Mutating a nanobody against a PhoU domain-containing protein

The target was a PhoU domain-containing protein from Candidatus Berkelbacteria.

Target sequence: MTKERIIIESMASDLKRVCLGLERKSDKMAERFLAEAEKRRNEAVSIALPNYIKDILDKVSFLRNNIHQSRAAEDCLMYSVLLQNFARRK

Starting nanobody: QVQLVETGGGLVQAGGSLRLSCAASGNISGDTILGWFRQAPGKQRELVAAINSYFSTIYADSVKGRFTISRDNTKGSVYLQMNSLKPEDTAVYYCAALALLLDEELFDYWGRGTQVTVSS

Predicted complex (target, then binder):
Amino acid sequence: MTKERIIIESMASDLKRVCLGLERKSDKMAERFLAEAEKRRNEAVSIALPNYIKDILDKVSFLRNNIHQSRAAEDCLMYSVLLQNFARRK
Amino acid sequence: QVQLVETGGGLVQAGGSLRLSCAASGNISGDTILGWFRQAPGKQRELVAAINSYFSTIYADSVKGRFTISRDNTKGSVYLQMNSLKPEDTAVYYCAALALLLDEELFDYWGRGTQVTVSS
């Protein structure tokens, strides 16, 4: 398993936990895993990645500002699913 | 339990258009991410476009501005309008339904694919 795959899979897992925290109305859970996802996003910005993955990384960088919008849980899940799908194919 | 069937593929000249449709049989939850992937001979399957239940979209850079994904939540259908087609778009196009469940791994459903061939 490559370092790139590990970073992307970890971020996908963190974003899944953000989505679960939002669905459960647990600000503590959502905040904890958003901080972890932000850390993994920062590790990922120097990796050679397809442009649509870089677009997802950019969307994650704005997720904190948008976390209370009604679409946030669904958008977060979408990012998690697409990152996981990408990582599984490496 | 979920079957995805793609239609609308075929042969088209460069600059032309095609509209792909994907019908789901079975239950598609509103949380499911719907999308289109493609695979050209000798290449890995790649994302073309994805759309969630709030209609947020992600597009591959190579298709932005030319392709439009849409979904009908009542029918459980997803569509891909492909305009300004190029020979590089030649591939088998797969409809996909992707979801994560609590405490479970990613599961995905894929259609059989539909061939799109763009001649110069």

All structures and binding outcomes here were predicted by computer, not measured.

The first mutant, E104T/D108E, ranked better than the starting nanobody and became the reference. In CDR3, Asp108 had only grazed the target's Asn85, whereas the longer glutamate hydrogen-bonded to it. Position 104 meanwhile lost its backbone hydrogen bond to target Lys16. The added reach at 108 may have outweighed that loss.

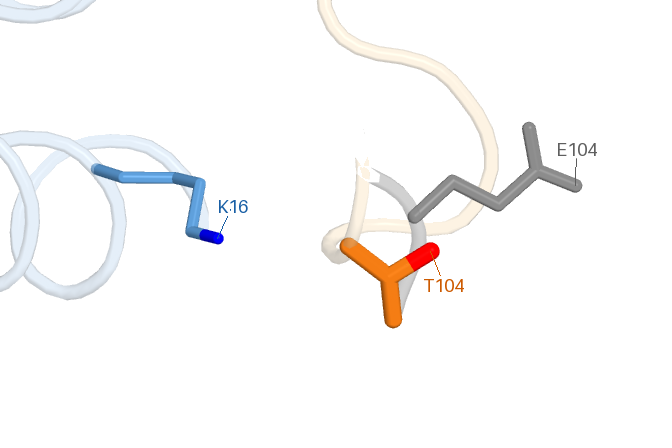
E104T beside target Lys16, with the old side chain gray, the new one orange and the target residue blue. Here and below, any dashes link polar atoms that lie close in one sampled model; the text counts only contacts that most of the models share.

A50T was predicted to bind more weakly than this reference. In CDR2, Ala50 had rested against target Leu82, but the branched, polar threonine only brushed Leu82 and Met78. Although some contacts formed elsewhere, the nanobody's Ser56 lost its hydrogen bonds to target Arg71 and Asp75, suggesting that the disturbance spread along the loop.

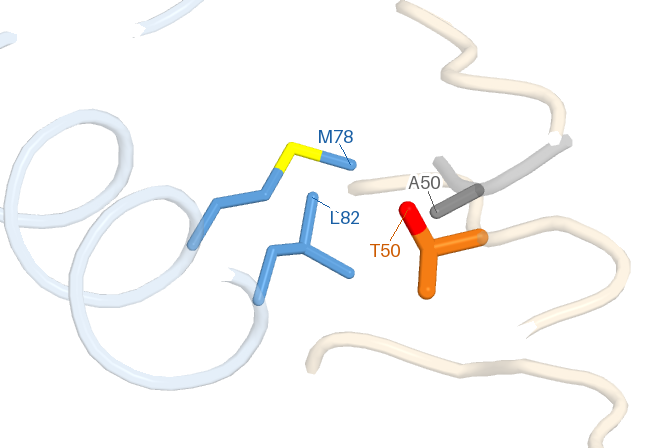
A50T with target Met78 and Leu82.

With I58L/D103G, predicted binding was reduced. Ile58 in CDR2 had touched the target's Tyr52, Lys59, Met78 and Leu82; leucine kept only Leu82 and added Ile56. In CDR3, glycine gave up Asp103's salt bridge to target Arg17, along with its contacts to Lys16 and Leu20. Either mutation could have been responsible.

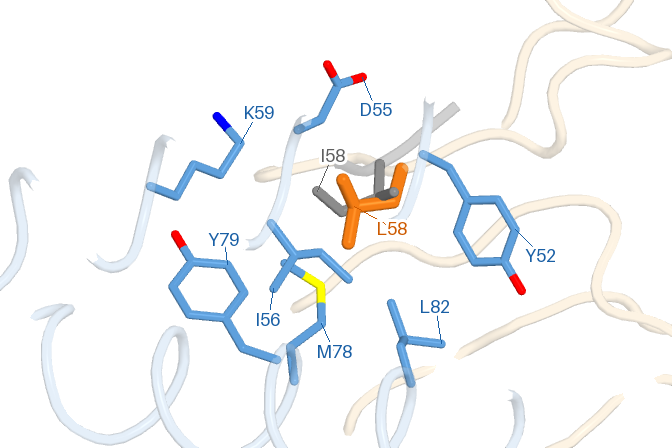
I58L among target residues including Tyr52, Ile56, Lys59, Met78 and Leu82.

I33L/Y54N ranked worse. Leucine at CDR1 position 33 met target Met78 and Val81, just as isoleucine had. The visible change was in CDR2, where Tyr54 had lain against target Ser70, Arg71 and Glu74, and asparagine offered a hydrogen bond to Glu74 instead. That bond may have been a poor trade for broader packing.

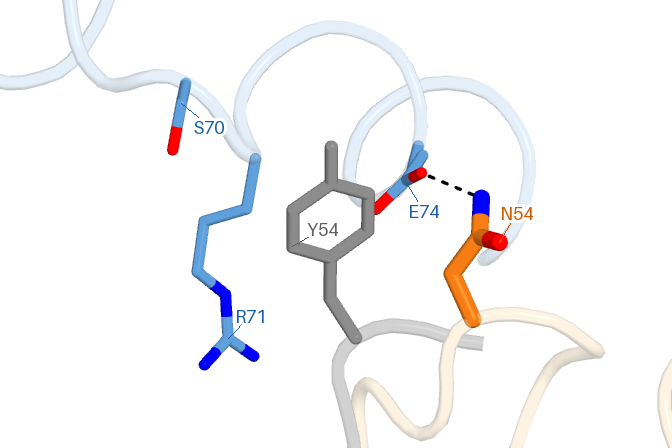
Y54N with target Ser70, Arg71 and Glu74.

Y54K was expected to enhance affinity, and it joined the reference. Lysine let go of target Ser70 but still lay along Arg71 and Glu74. Its long chain plausibly preserved the packing while bringing positive charge toward the acidic Glu74, although no salt bridge appeared.

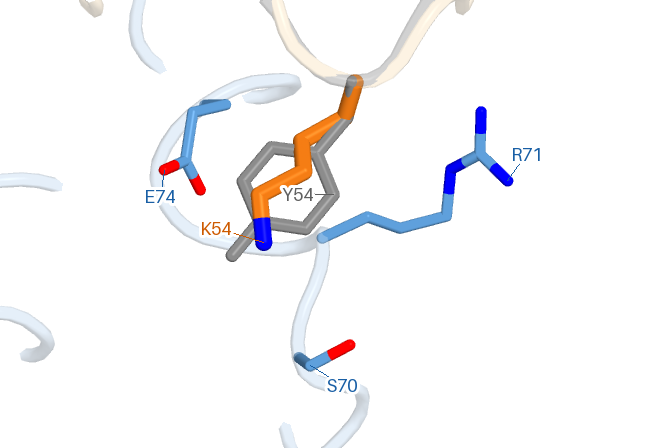
Y54K with target Ser70, Arg71 and Glu74.

The CDR2 pair S56N/Y59I ranked far worse than the new reference. Ser56 had hydrogen-bonded to target Arg71 and Asp75, while asparagine merely leaned on Arg71. The nanobody's Asn52 also lost its bonds to target Asp75 and the Glu74 backbone. Position 59 hardly met the target before or after, so the broken polar network seemed the likelier cause.

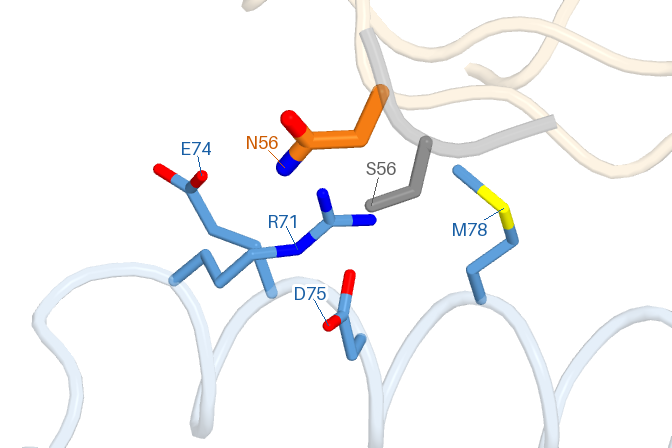
S56N with target Arg71, Glu74, Asp75 and Met78.

T57A/L106V was expected to reduce affinity. In CDR3, Leu106 had spanned target Val81, Gln84, Asn85 and Arg88. The shorter valine kept a backbone hydrogen bond to Arg88 but packed only against Val81 and Gln84. Alanine removed just the faint contacts of Thr57 in CDR2, which pointed tentatively to the lost reach at 106.

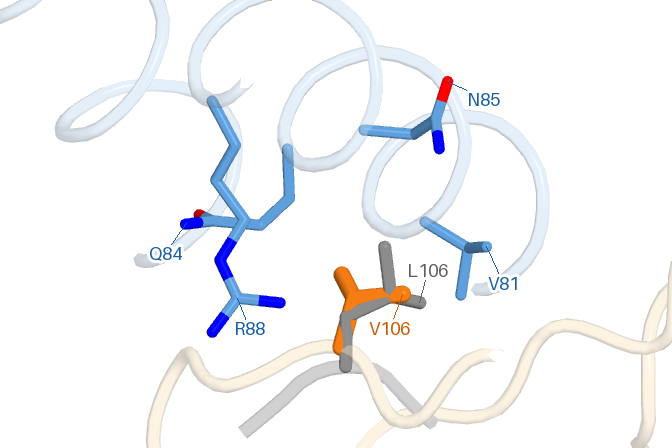
L106V with target Val81, Gln84, Asn85 and Arg88.

For I51L/E108D, predicted binding was sharply reduced. In the reference, Glu108 now made a salt bridge to target Arg88 as well as its hydrogen bond to Asn85, and aspartate made neither. CDR2 position 51 remained at the fringe of target Met78, yet the nanobody's Ala50 and Ile58 both lost target Leu82. A shift in CDR2 may thus have compounded the loss in CDR3.

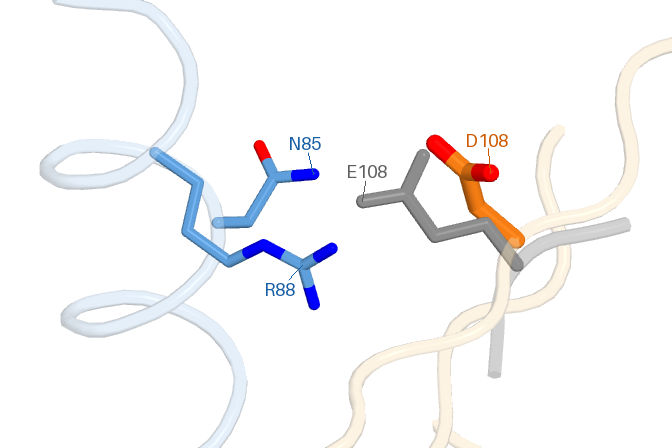
E108D with target Asn85 and Arg88.

S53R left predicted binding about the same and was not kept. Ser53 in CDR2 had scarcely reached target Glu74, whereas arginine lay against it and formed a salt bridge. A surface ion pair often does little more than repay the cost of shedding water and ordering a long side chain, which may have been the case here.

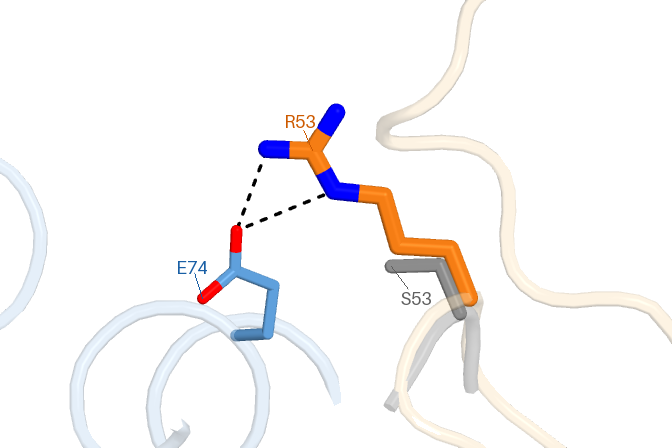
S53R beside target Glu74.

A50W was predicted to bind much more weakly. Tryptophan touched target Leu82, as alanine had, but contacts slipped in every CDR: Asp31 lost target Leu77, Asn52 lost its bond to the backbone of target Glu74, and Leu100 lost target Lys16. Accommodating the large indole probably changed how the nanobody sat.

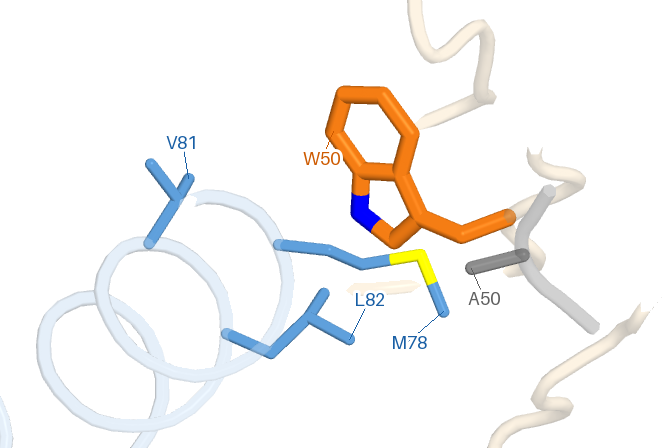
A50W with target Met78, Val81 and Leu82.

N52K/L100I ranked far worse. Asn52 had hydrogen-bonded to target Asp75 and the Glu74 backbone while touching Met78. Lysine exchanged these for a salt bridge to Glu74 and contact with Leu77, and the nanobody's Ser56 lost its bond to target Arg71. In CDR3, isoleucine at 100 kept target Lys16 and Val81 but traded Leu77 for Ser80. The new ion pair apparently could not make up for the combined losses.

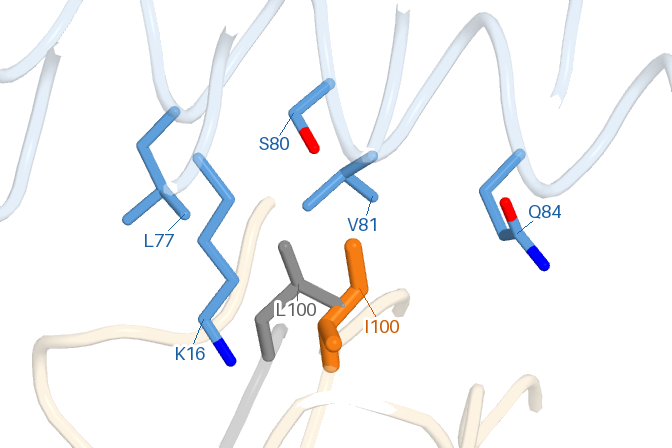
L100I with target Lys16, Leu77, Ser80, Val81 and Gln84.

S56D, on its own, was expected to reduce affinity greatly. Aspartate gained salt bridges to target Lys59 and Arg71, but placed a negative charge beside Asp75, formerly the serine's hydrogen-bond partner. The nanobody's Asn52 also lost its bond to the backbone of target Glu74. A hydroxyl can both donate and accept hydrogen bonds, so it probably suited a site between opposite charges better than a carboxylate did.

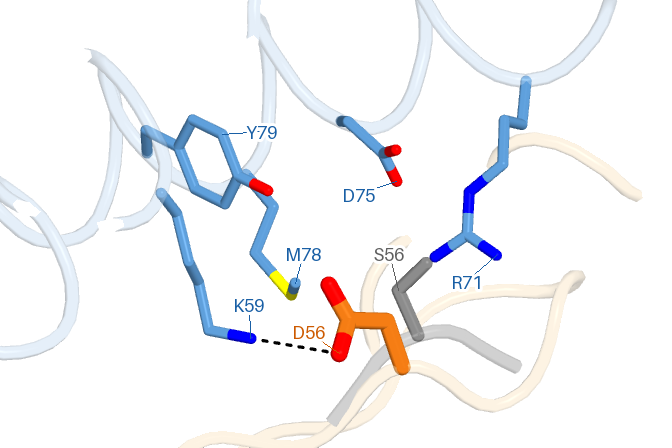
S56D with target Lys59, Arg71, Asp75, Met78 and Tyr79.

The CDR3 mutant L100P/E108D was predicted to bind more weakly. Proline retained Leu100's contacts with target Leu77 and Val81 but not Lys16. This time Asp108 kept the hydrogen bond to target Asn85, though it again lacked the salt bridge to Arg88. Both mutations shortened a side chain's reach, and either might have mattered.

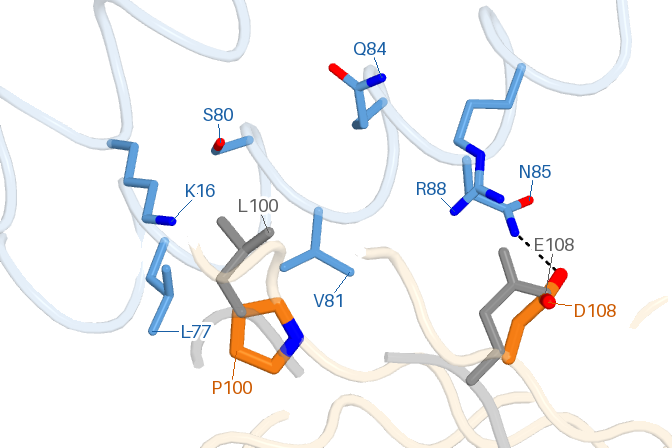
L100P/E108D with target residues including Lys16, Leu77, Val81, Asn85 and Arg88.

L106F ranked worse. Of leucine's partners on the target, Val81, Gln84, Asn85 and Arg88, phenylalanine retained only Gln84, and the backbone hydrogen bond to Arg88 disappeared. Taken with the valine mutant, this suggested that leucine's shape mattered on this stretch of helix, beyond its hydrophobicity.

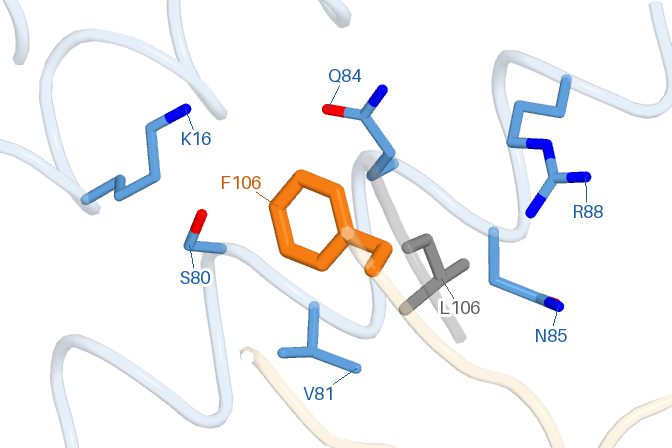
L106F with target residues including Val81, Gln84, Asn85 and Arg88.

Predicted binding was reduced for A50S/S56T. Ser50 still touched target Leu82, and Thr56 preserved the hydrogen bonds to target Arg71 and Asp75 while adding packing against Asp75 and Met78. The contacts did not explain the result, although a hydroxyl next to the nonpolar Leu82 may have carried a cost.

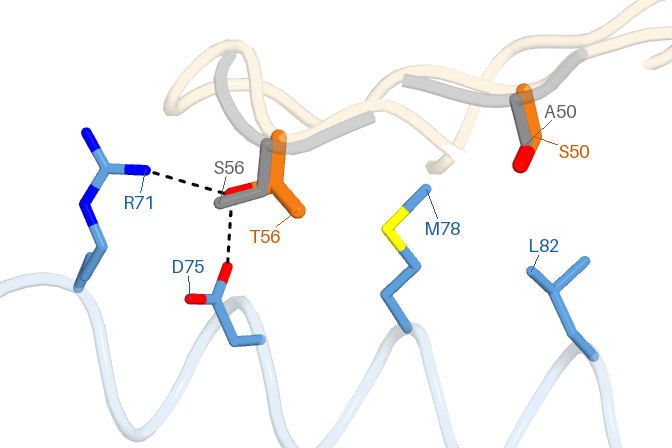
A50S/S56T with target Arg71, Asp75, Met78 and Leu82.

S56R/L100R was predicted to bind far more weakly. Arg56 formed a salt bridge with target Asp75 but pressed against the like-charged Arg71, mirroring aspartate's problem, and the nanobody's Asn52 lost its hydrogen bonds. Arg100 found no stable contact where leucine had covered target Lys16, Leu77 and Val81. Charge seemed poorly suited to both sites.

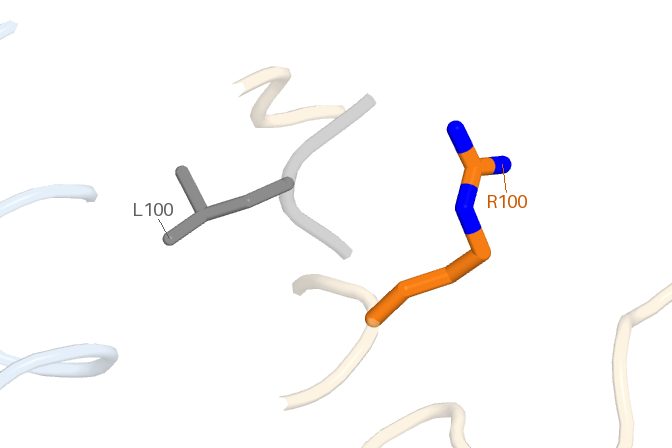
L100R, with the old binder laid onto the new pose and no target residue close enough to draw.

A50F/Y59F ranked about level with the reference, which stayed as it was. Phe50 maintained the contact with target Leu82, which the nanobody's Ile33 now also reached, and Phe59 only skimmed target Tyr52. Size alone therefore did not seem to govern position 50, since a purely nonpolar ring was tolerated, at least alongside Y59F.

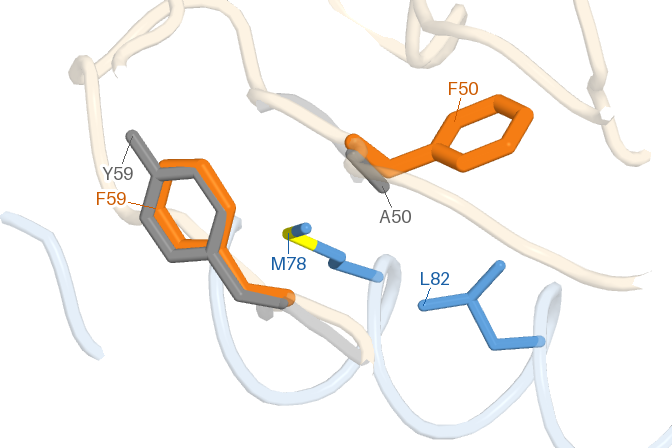
A50F/Y59F with target Met78 and Leu82.

With I33V/A99T, predicted binding was improved, and both mutations were kept. Val33 in CDR1 sat against target Met78 and Val81, as isoleucine had. In CDR3, Ala99 had grazed target Val81, while threonine made no lasting contact. These contacts offered no clear reason for the gain, and neither mutation was tested alone.

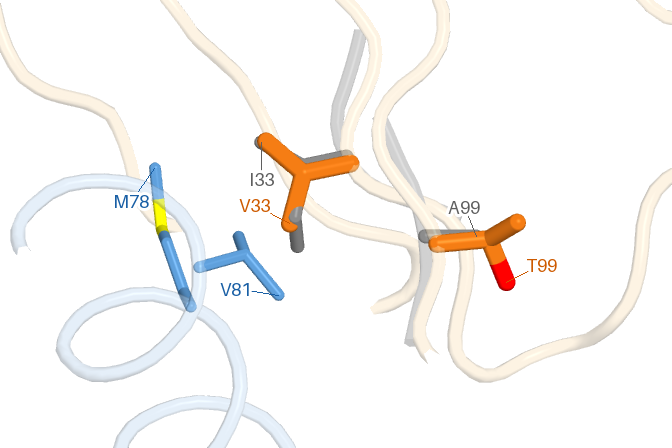
I33V/A99T with target Met78 and Val81.

That mutant was the best design overall. It carried I33V/Y54K/A99T/E104T/D108E, ranked far better than the starting nanobody, and had a confidently predicted interface.

Final nanobody: QVQLVETGGGLVQAGGSLRLSCAASGNISGDTVLGWFRQAPGKQRELVAAINSKFSTIYADSVKGRFTISRDNTKGSVYLQMNSLKPEDTAVYYCAALTLLLDTELFEYWGRGTQVTVSS

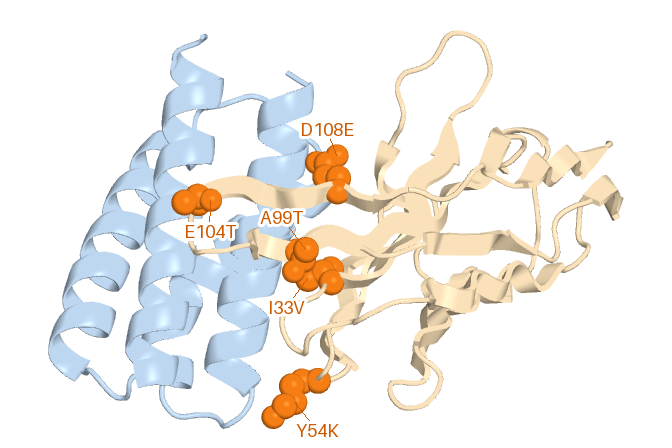
The final complex, with the target pale blue, the nanobody pale orange and the side chains that differ from the start as orange spheres.

So what did this target want from a binder? The predictions favored nonpolar cover for its helical patch of Leu77, Met78, Val81 and Leu82, supplied by the nanobody's Val33, Ala50, Ile58, Leu98, Leu100 and Leu106. Shape appeared to count, as every mutant that replaced Ile58, Leu100 or Leu106 ranked worse, though most carried a second mutation. Position 50 suited alanine and tolerated phenylalanine in one pairing, while mutants with a hydroxyl or tryptophan there lost ground.

Beside that patch, the predictions favored small, neutral hydrogen-bonding side chains, Asn52 and Ser56, facing the target's Arg71, Glu74 and Asp75, with lysine nearby at nanobody position 54. Farther along the helix, near target Asn85 and Arg88, they leaned toward glutamate over aspartate at nanobody position 108, although that change was never isolated. Above all, they argued against charge at position 56, and against gaining a salt bridge at the expense of the CDR2 hydrogen-bond network.